A nanobody against a DUF1653 domain-containing protein

A surface that mixes hydrophobic and charged side chains poses a difficult chemical problem: a binder must cover the greasy groups without stranding the charges away from water. The site on this DUF1653 domain-containing protein, built of strands and adjoining loops, was such a surface, and the binder was a nanobody. Every structure and outcome here was computed, and none was measured in a laboratory.

Target sequence: MPPVPGIYRHYKGALYEVLGSAQHSENEETLVVYRALYGEYGLWVRPLAMFTETVEQDGQTRPRFALEKAF

Starting nanobody: QVQLVESGGGLVQAGGSLRLSCAASGSTSSIYLVGWYRQAPGKERELVAAIRIRSGSAYYADSVKGRFTISRDNAKNTVYLQMNSLKPEDTAVYYCAAFVRGSTLPYWGQGTQVTVSS

A model of the two together, with the target as the first chain:
Amino acid sequence: MPPVPGIYRHYKGALYEVLGSAQHSENEETLVVYRALYGEYGLWVRPLAMFTETVEQDGQTRPRFALEKAF
Amino acid sequence: QVQLVESGGGLVQAGGSLRLSCAASGSTSSIYLVGWYRQAPGKERELVAAIRIRSGSAYYADSVKGRFTISRDNAKNTVYLQMNSLKPEDTAVYYCAAFVRGSTLPYWGQGTQVTVSS
């Protein structure tokens, strides 16, 4: 299930805006399209499973990207 | 293509209030998100609040929730930041940023200084 558009916090603290999702034309993989809200404000894609996965940090399991505000 | 002008900054005592304005001109119809950022000396610029222009949906950083309110007046192409219960740690230059469809970088205003004295 694709993430809703909104502002997300990466587990290291930085903020991103999810703009939506796209399908990879060669392998049909769903890619999440998102933009950094800091630095150079880069536009990025990431496979859906990698966007929605959890990570281990300091002995705790956290979402890689946590929804802060749905748009 | 988009010009932003901030206003409303100044010197205020702790506990006081200020209202910042971000007036947009130029090709404003493509603006979909406006954020207020702030930067204190020696610190990185940080997003404080953001608003989706069409819906009015708003995001706030935890440090300002309950004290700051972002709003927009689409007829005037202006976004406001109402800052209440100001603290010395709110002292910073405040910038508005406009995110535009079809552009990689946001447009920035020149910044307006907010100084909160104890």

Residues are numbered sequentially along each chain, not by an antibody scheme. All changes were made in the binder, on the best design so far, called the parent sequence. At the start, the binder's CDR1 loop met target E17, L19 and F71, CDR2 met I7, L15, E68, K69 and F71, and CDR3 and the framework lay around R35, L37 and Y41.

When the first round changed Y to M at position 32, Y to Q at 59 and T to K at 104, predicted binding weakened sharply. Binder Y32 in CDR1 had hydrogen-bonded to target E17, Y59 in CDR2 had covered I7, L15, E68 and K69, and T104 in CDR3 had made a backbone hydrogen bond with R35. Losing aromatic surface may have mattered, but the variant could not be placed reliably.

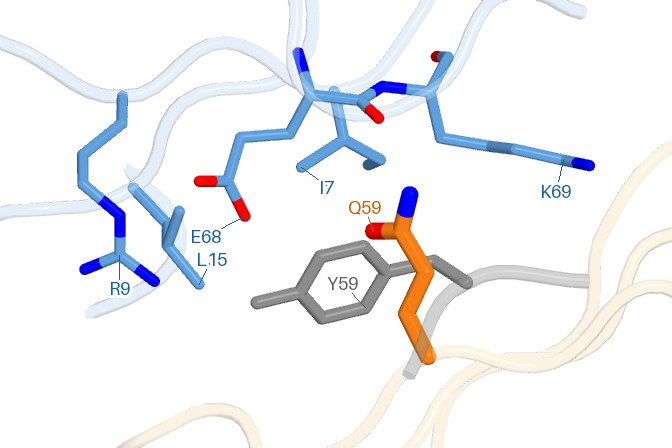
Y to Q at position 59, with the old side chain gray, the new one orange and target I7, R9, L15, E68 and K69 blue. These views use one predicted model apiece and draw its polar contacts as dashes; the text counts only contacts that most of the models share.

For L to W at position 33, A to Y at 58 and T to Q at 104, the computed verdict was much worse binding. Binder L33 in CDR1 had rested against target F71, while A58 in CDR2 only grazed K69. Larger rings may not have fitted, though no dependable complex emerged to show it.

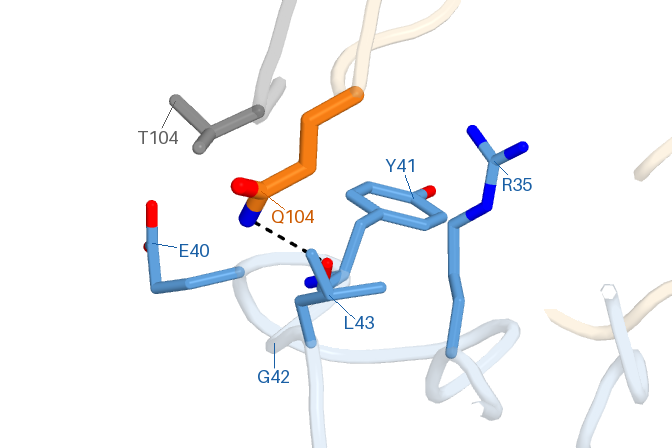
T to Q at position 104, with target R35, Y41 and L43.

With L to V at position 33, S to Q at 57 and L to R at 105, the binder was predicted to fall far short of the parent sequence. Its placement was again uncertain. Binder S57 in CDR2 and L105 in CDR3 had been peripheral; valine may have reached target F71 poorly, or arginine been unwelcome near R35.

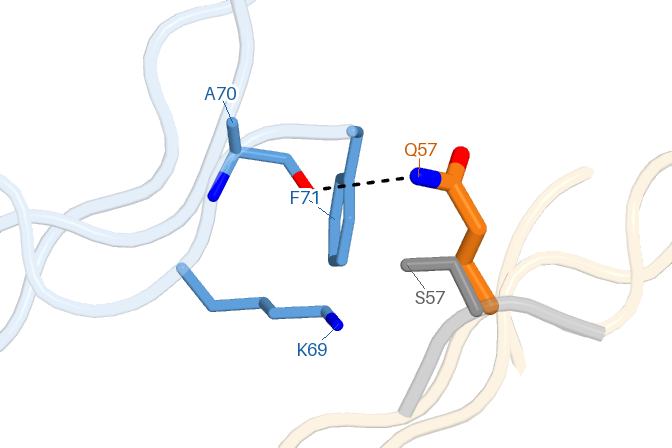
S to Q at position 57, with target K69, A70 and F71.

The next round brought Y to W at position 59, G to L at 102 and S to V at 103. These helped predicted binding and were carried forward. Binder W59 kept the tyrosine's packing and added a hydrogen bond to target E68, while an unfavorable approach of binder D62 to E68 disappeared. In CDR3, L102 made no lasting contact and V103 kept its backbone bond with R35. The indole, a broad ring with a hydrogen-bond donor, was the likeliest contributor, although it was not tested alone.

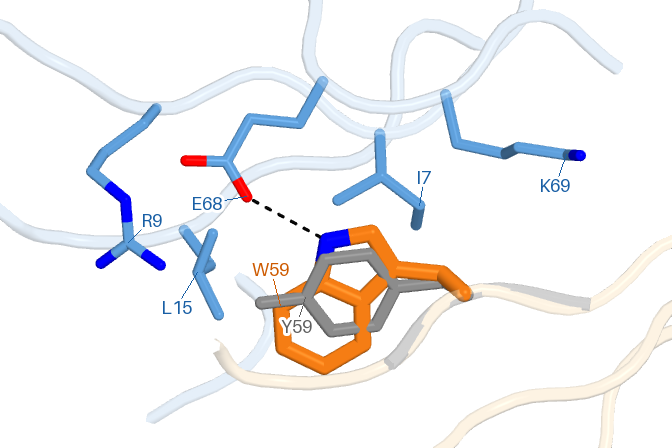
Y to W at position 59, with target I7, L15, E68 and K69.

When S to R at position 57, L to F at 105 and P to Y at 106 were applied, modelled binding weakened. Binder R57 gained a hydrogen bond to the backbone of target A70 but put a positive charge beside K69, a plausible cost. In CDR3, Y106 lay against target Y41 as proline had, F105 found no stable partner, and F99 lost target L37.

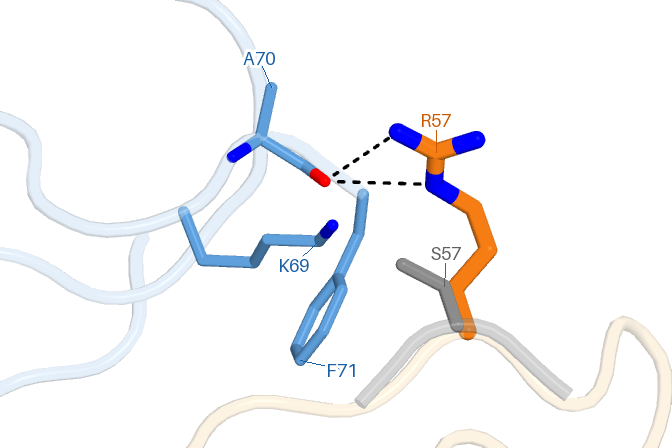
S to R at position 57, with target K69, A70 and F71.

The predicted verdict on L to E at position 33, R to M at 52 and A to G at 58 was far poorer binding. No trustworthy arrangement was found. Binder L33 and CDR2's R52 had both leaned on target F71, and a carboxylate would be expected to suit neither that ring nor nearby E17.

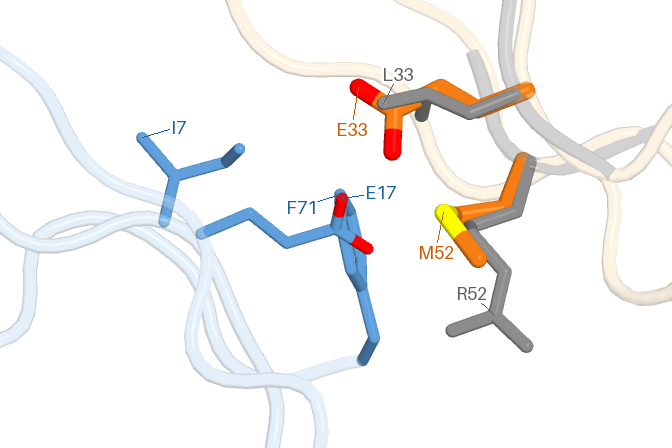
L to E at position 33 and R to M at 52, overlaid on the earlier pose, with target I7, E17 and F71.

Given Y to R at position 32, S to I at 57 and F to L at 99, the binder was predicted to perform about like the parent sequence, which was retained. Binder R32 formed a salt bridge with target E17 in place of tyrosine's hydrogen bonds to E17 and R35, and I57 added packing on K69. L99 kept R35 but lost L37 and Y41. Gains and losses may have cancelled.

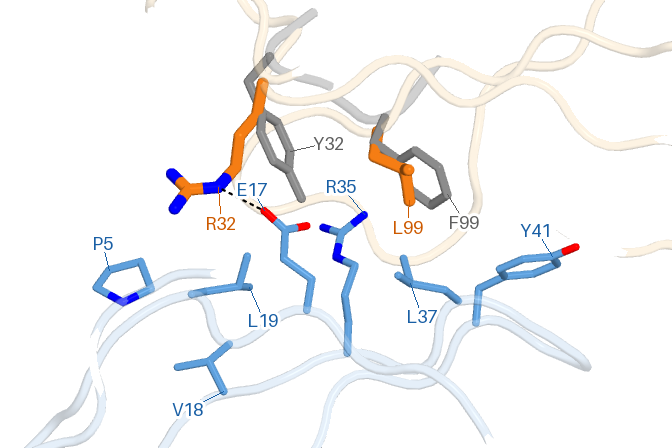
Y to R at position 32 and F to L at 99, with target E17, L19, R35, L37 and Y41.

Another round paired L to P at position 33 with A to I at 58. This badly hurt predicted binding and left no credible pose. Proline restricts the backbone and lacks an amide hydrogen, so it may have distorted the stretch facing target F71.

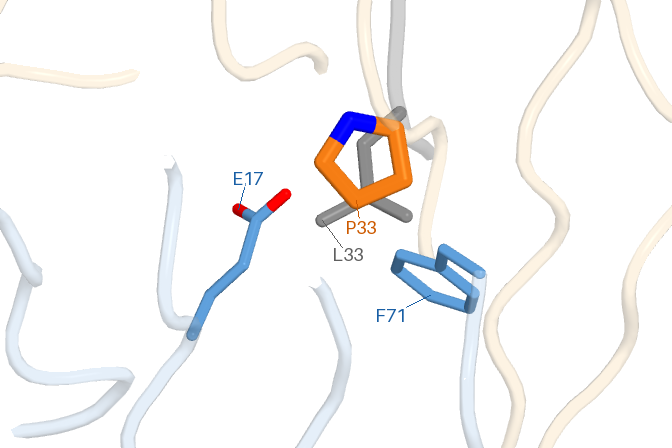
L to P at position 33, with target E17 and F71.

When Y to N at position 32, L to N at 33 and R to W at 52 were introduced, computed binding weakened. Both asparagines hydrogen-bonded to target E17, and W52 packed against I7 and F71. However, position 32 lost its packing on E17 and L19, position 33 left F71, and binder W59 stopped packing on E68. New hydrogen bonds, including several elsewhere, apparently did not repay these losses.

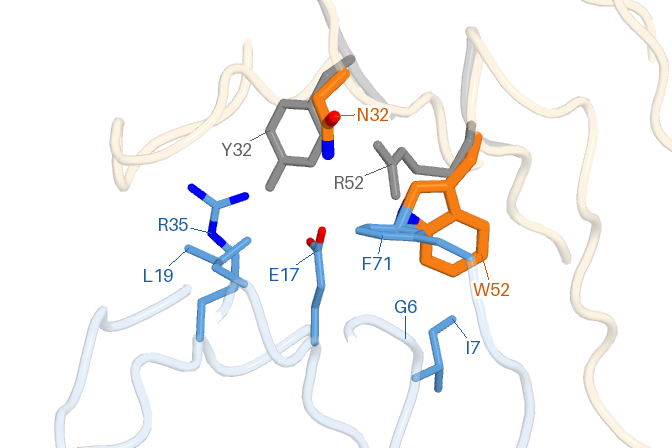
Y to N at position 32 and R to W at 52, with target I7, E17, L19 and F71.

For W to L at position 59, F to M at 99 and V to Y at 100, the modelled verdict was much worse binding. The variant had no well-defined placement. Binder V100 had been marginal, but the rings removed had covered the patches around target L15 and L37, which smaller aliphatic chains perhaps could not do.

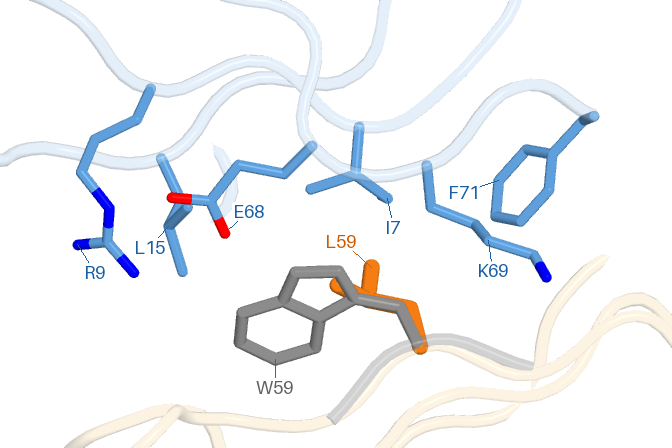
W to L at position 59, overlaid on the earlier pose, with target I7, L15, E68 and K69.

With V to I at position 100 and T to L at 104, the binder was expected to underperform the parent sequence. I100 still only brushed target R35, while L104 kept the backbone bond with R35 and added packing on G42 and L43. These contacts did not explain the decline.

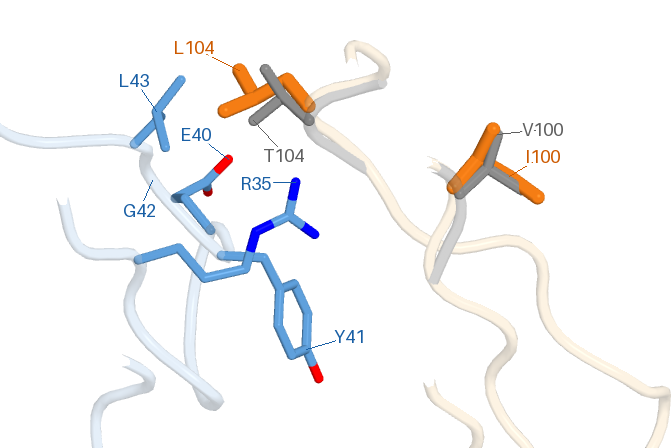
T to L at position 104 and V to I at 100, with target R35, G42 and L43.

Next came R to K at position 52, S to P at 57 and W to Y at 59. They hurt predicted binding. Binder K52 and P57 touched target F71 like their predecessors. Y59 hydrogen-bonded to target R9 but lost both packing and bonding with E68, suggesting that the indole suited this patch better.

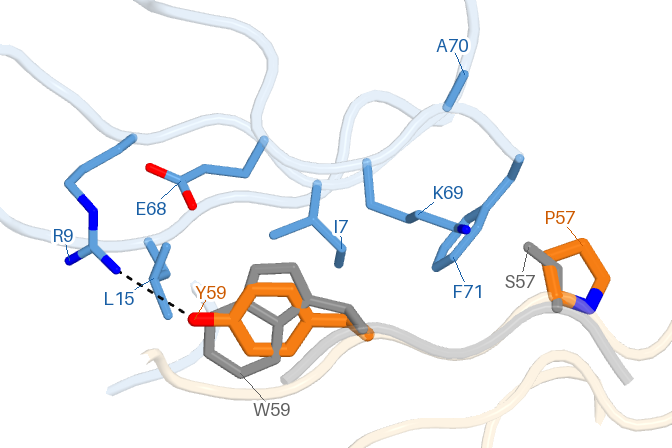
W to Y at position 59 and S to P at 57, with target R9, E68, K69 and F71.

When L to Y at position 33, R to M at 52 and V to R at 103 were made, predicted binding dropped steeply. The complex could not be modelled with confidence. Crowding at target F71 was one possible cause, and a positive charge near target R35 another.

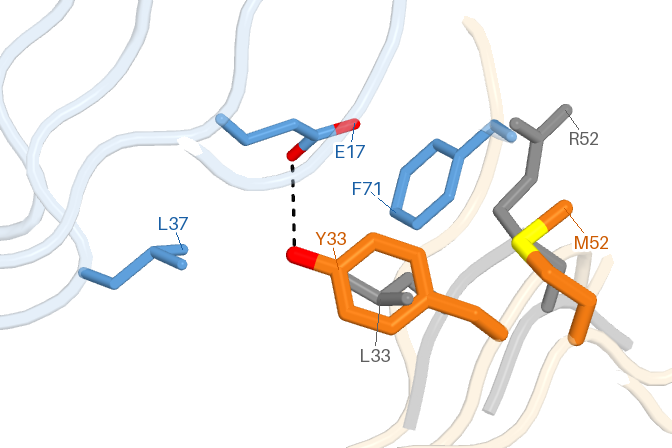
L to Y at position 33 and R to M at 52, with target E17, L37 and F71.

The computed verdict on L to I at position 33, R to N at 52 and R to G at 54 was improved binding, and this became the parent sequence. Binder I33 packed against target E17 as well as F71, and N52 kept touching F71 while hydrogen-bonding to its backbone. CDR2 position 54 had no persistent contact before or after. Binder W59 also reached F71, and V100 made a backbone bond with R35. A closer fit around F71 plausibly helped.

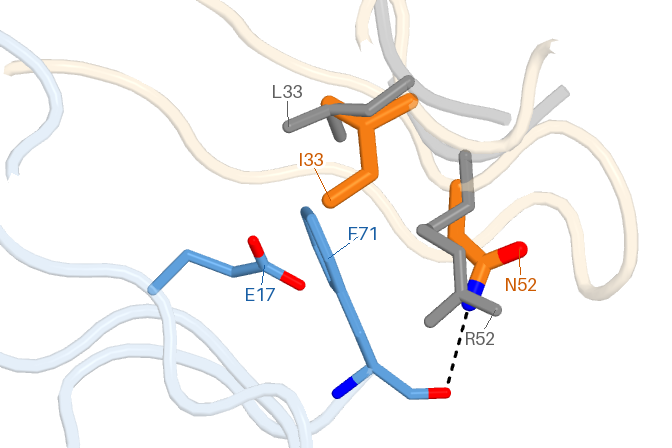
L to I at position 33 and R to N at 52, with target E17 and F71.

With S to D at position 57 and L to P at 105, the binder was predicted to outperform the parent sequence, and both changes were kept. Binder D57 added packing on target K69, where a negative charge should be welcome, although no salt bridge appeared. P105 hardly met target Y41, but neighboring T104 traded its bond with R35 for one to the Y41 backbone. Binder A50 gained target F71 and framework Y37 gained L37, while F99 lost Y41. Either change could have been responsible.

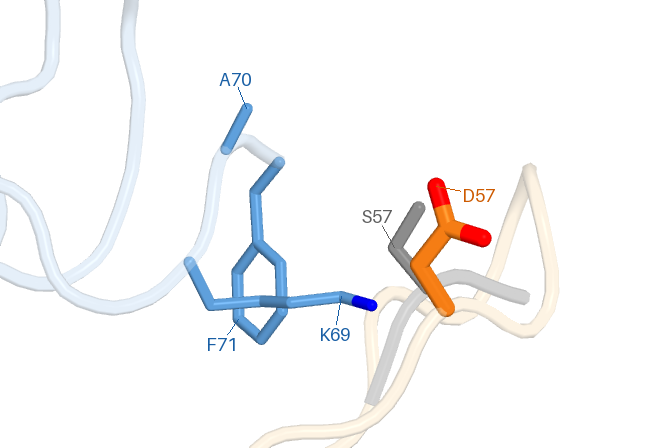
S to D at position 57, with target K69, A70 and F71.

A further round made D to I at position 57, A to T at 58 and W to Y at 59. This hurt modelled binding. Binder I57 packed as aspartate had, without its charge, and T58 stayed marginal. Y59 again gave up target E68, and framework L47 lost target L37.

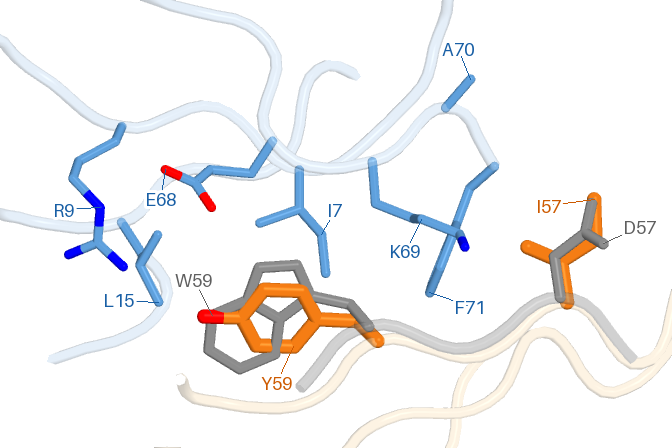
W to Y at position 59 and D to I at 57, with target L15, E68, K69 and F71.

When I to V at position 33 and N to I at 52 were applied, predicted binding weakened greatly. The shorter V33 lost target E17, and I52, though touching K69 and F71, could not supply the hydrogen bond to the F71 backbone. Binder A50 and D57 also left F71 as Y32 reached it, suggesting a disturbed fit around that ring.

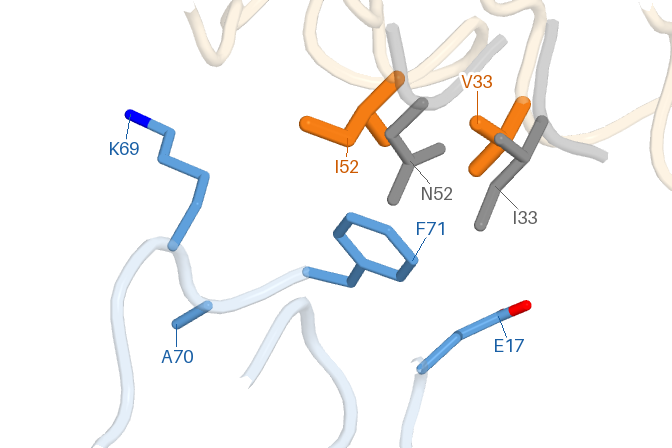
N to I at position 52 and I to V at 33, with target E17, K69 and F71.

For D to W at position 57, A to F at 58 and L to W at 102, the predicted verdict was far worse binding. W57 kept target K69 and F71, F58 merely skimmed K69, and W102 extended from target L19 to V33. Yet binder Y37 and L47 lost their packing on target L37, and A50 lost F71. The added bulk may have displaced the framework.

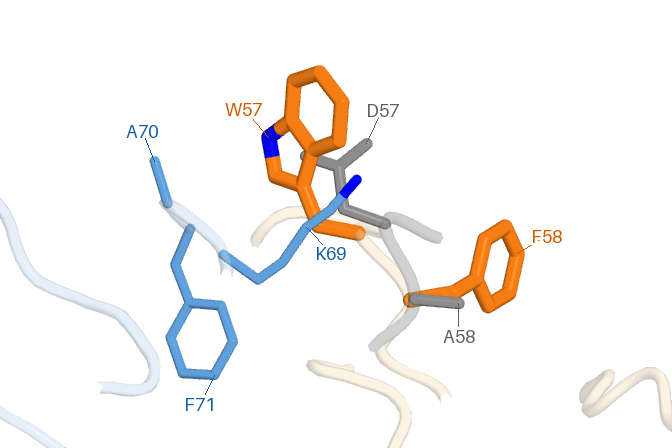
D to W at position 57 and A to F at 58, with target K69, A70 and F71.

The best design was the one completed by S to D at position 57 and L to P at 105. It had a confidently modelled interface and was predicted to bind far better than the start.

Final nanobody: QVQLVESGGGLVQAGGSLRLSCAASGSTSSIYIVGWYRQAPGKERELVAAINIGSGDAWYADSVKGRFTISRDNAKNTVYLQMNSLKPEDTAVYYCAAFVRLVTPPYWGQGTQVTVSS

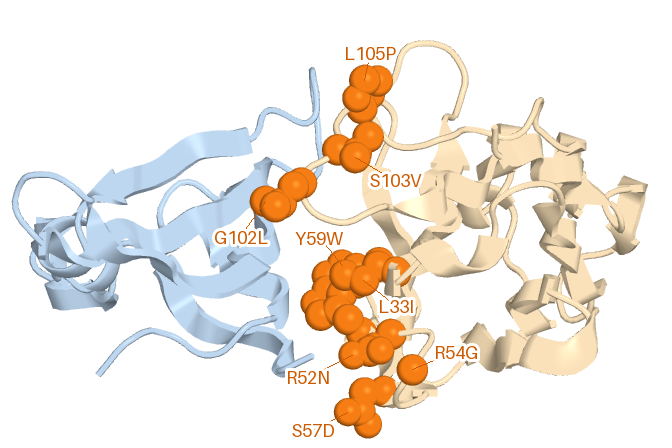
The whole final complex, with the target pale blue, the binder pale orange and side chains differing from the start as orange spheres.

The predictions favored a close collar around target F71: hydrophobic I at binder position 33, hydrogen-bonding N at 52, and D at 57 beside target K69. They favored W at 59 to cover target I7 and L15 while bonding to E68, and a polar partner for target E17 at 32, such as Y. Target R35 was met by the CDR3 backbone at 100 and 103, while binder Y37, L47, F99, P106 and W108 together covered target L37 and Y41. The predictions disfavored variants with rings, a charge or smaller side chains at 33, positive charge at 57, replacements for A58, or a smaller residue than W at 59. Since changes always came in groups, these preferences remained inferences.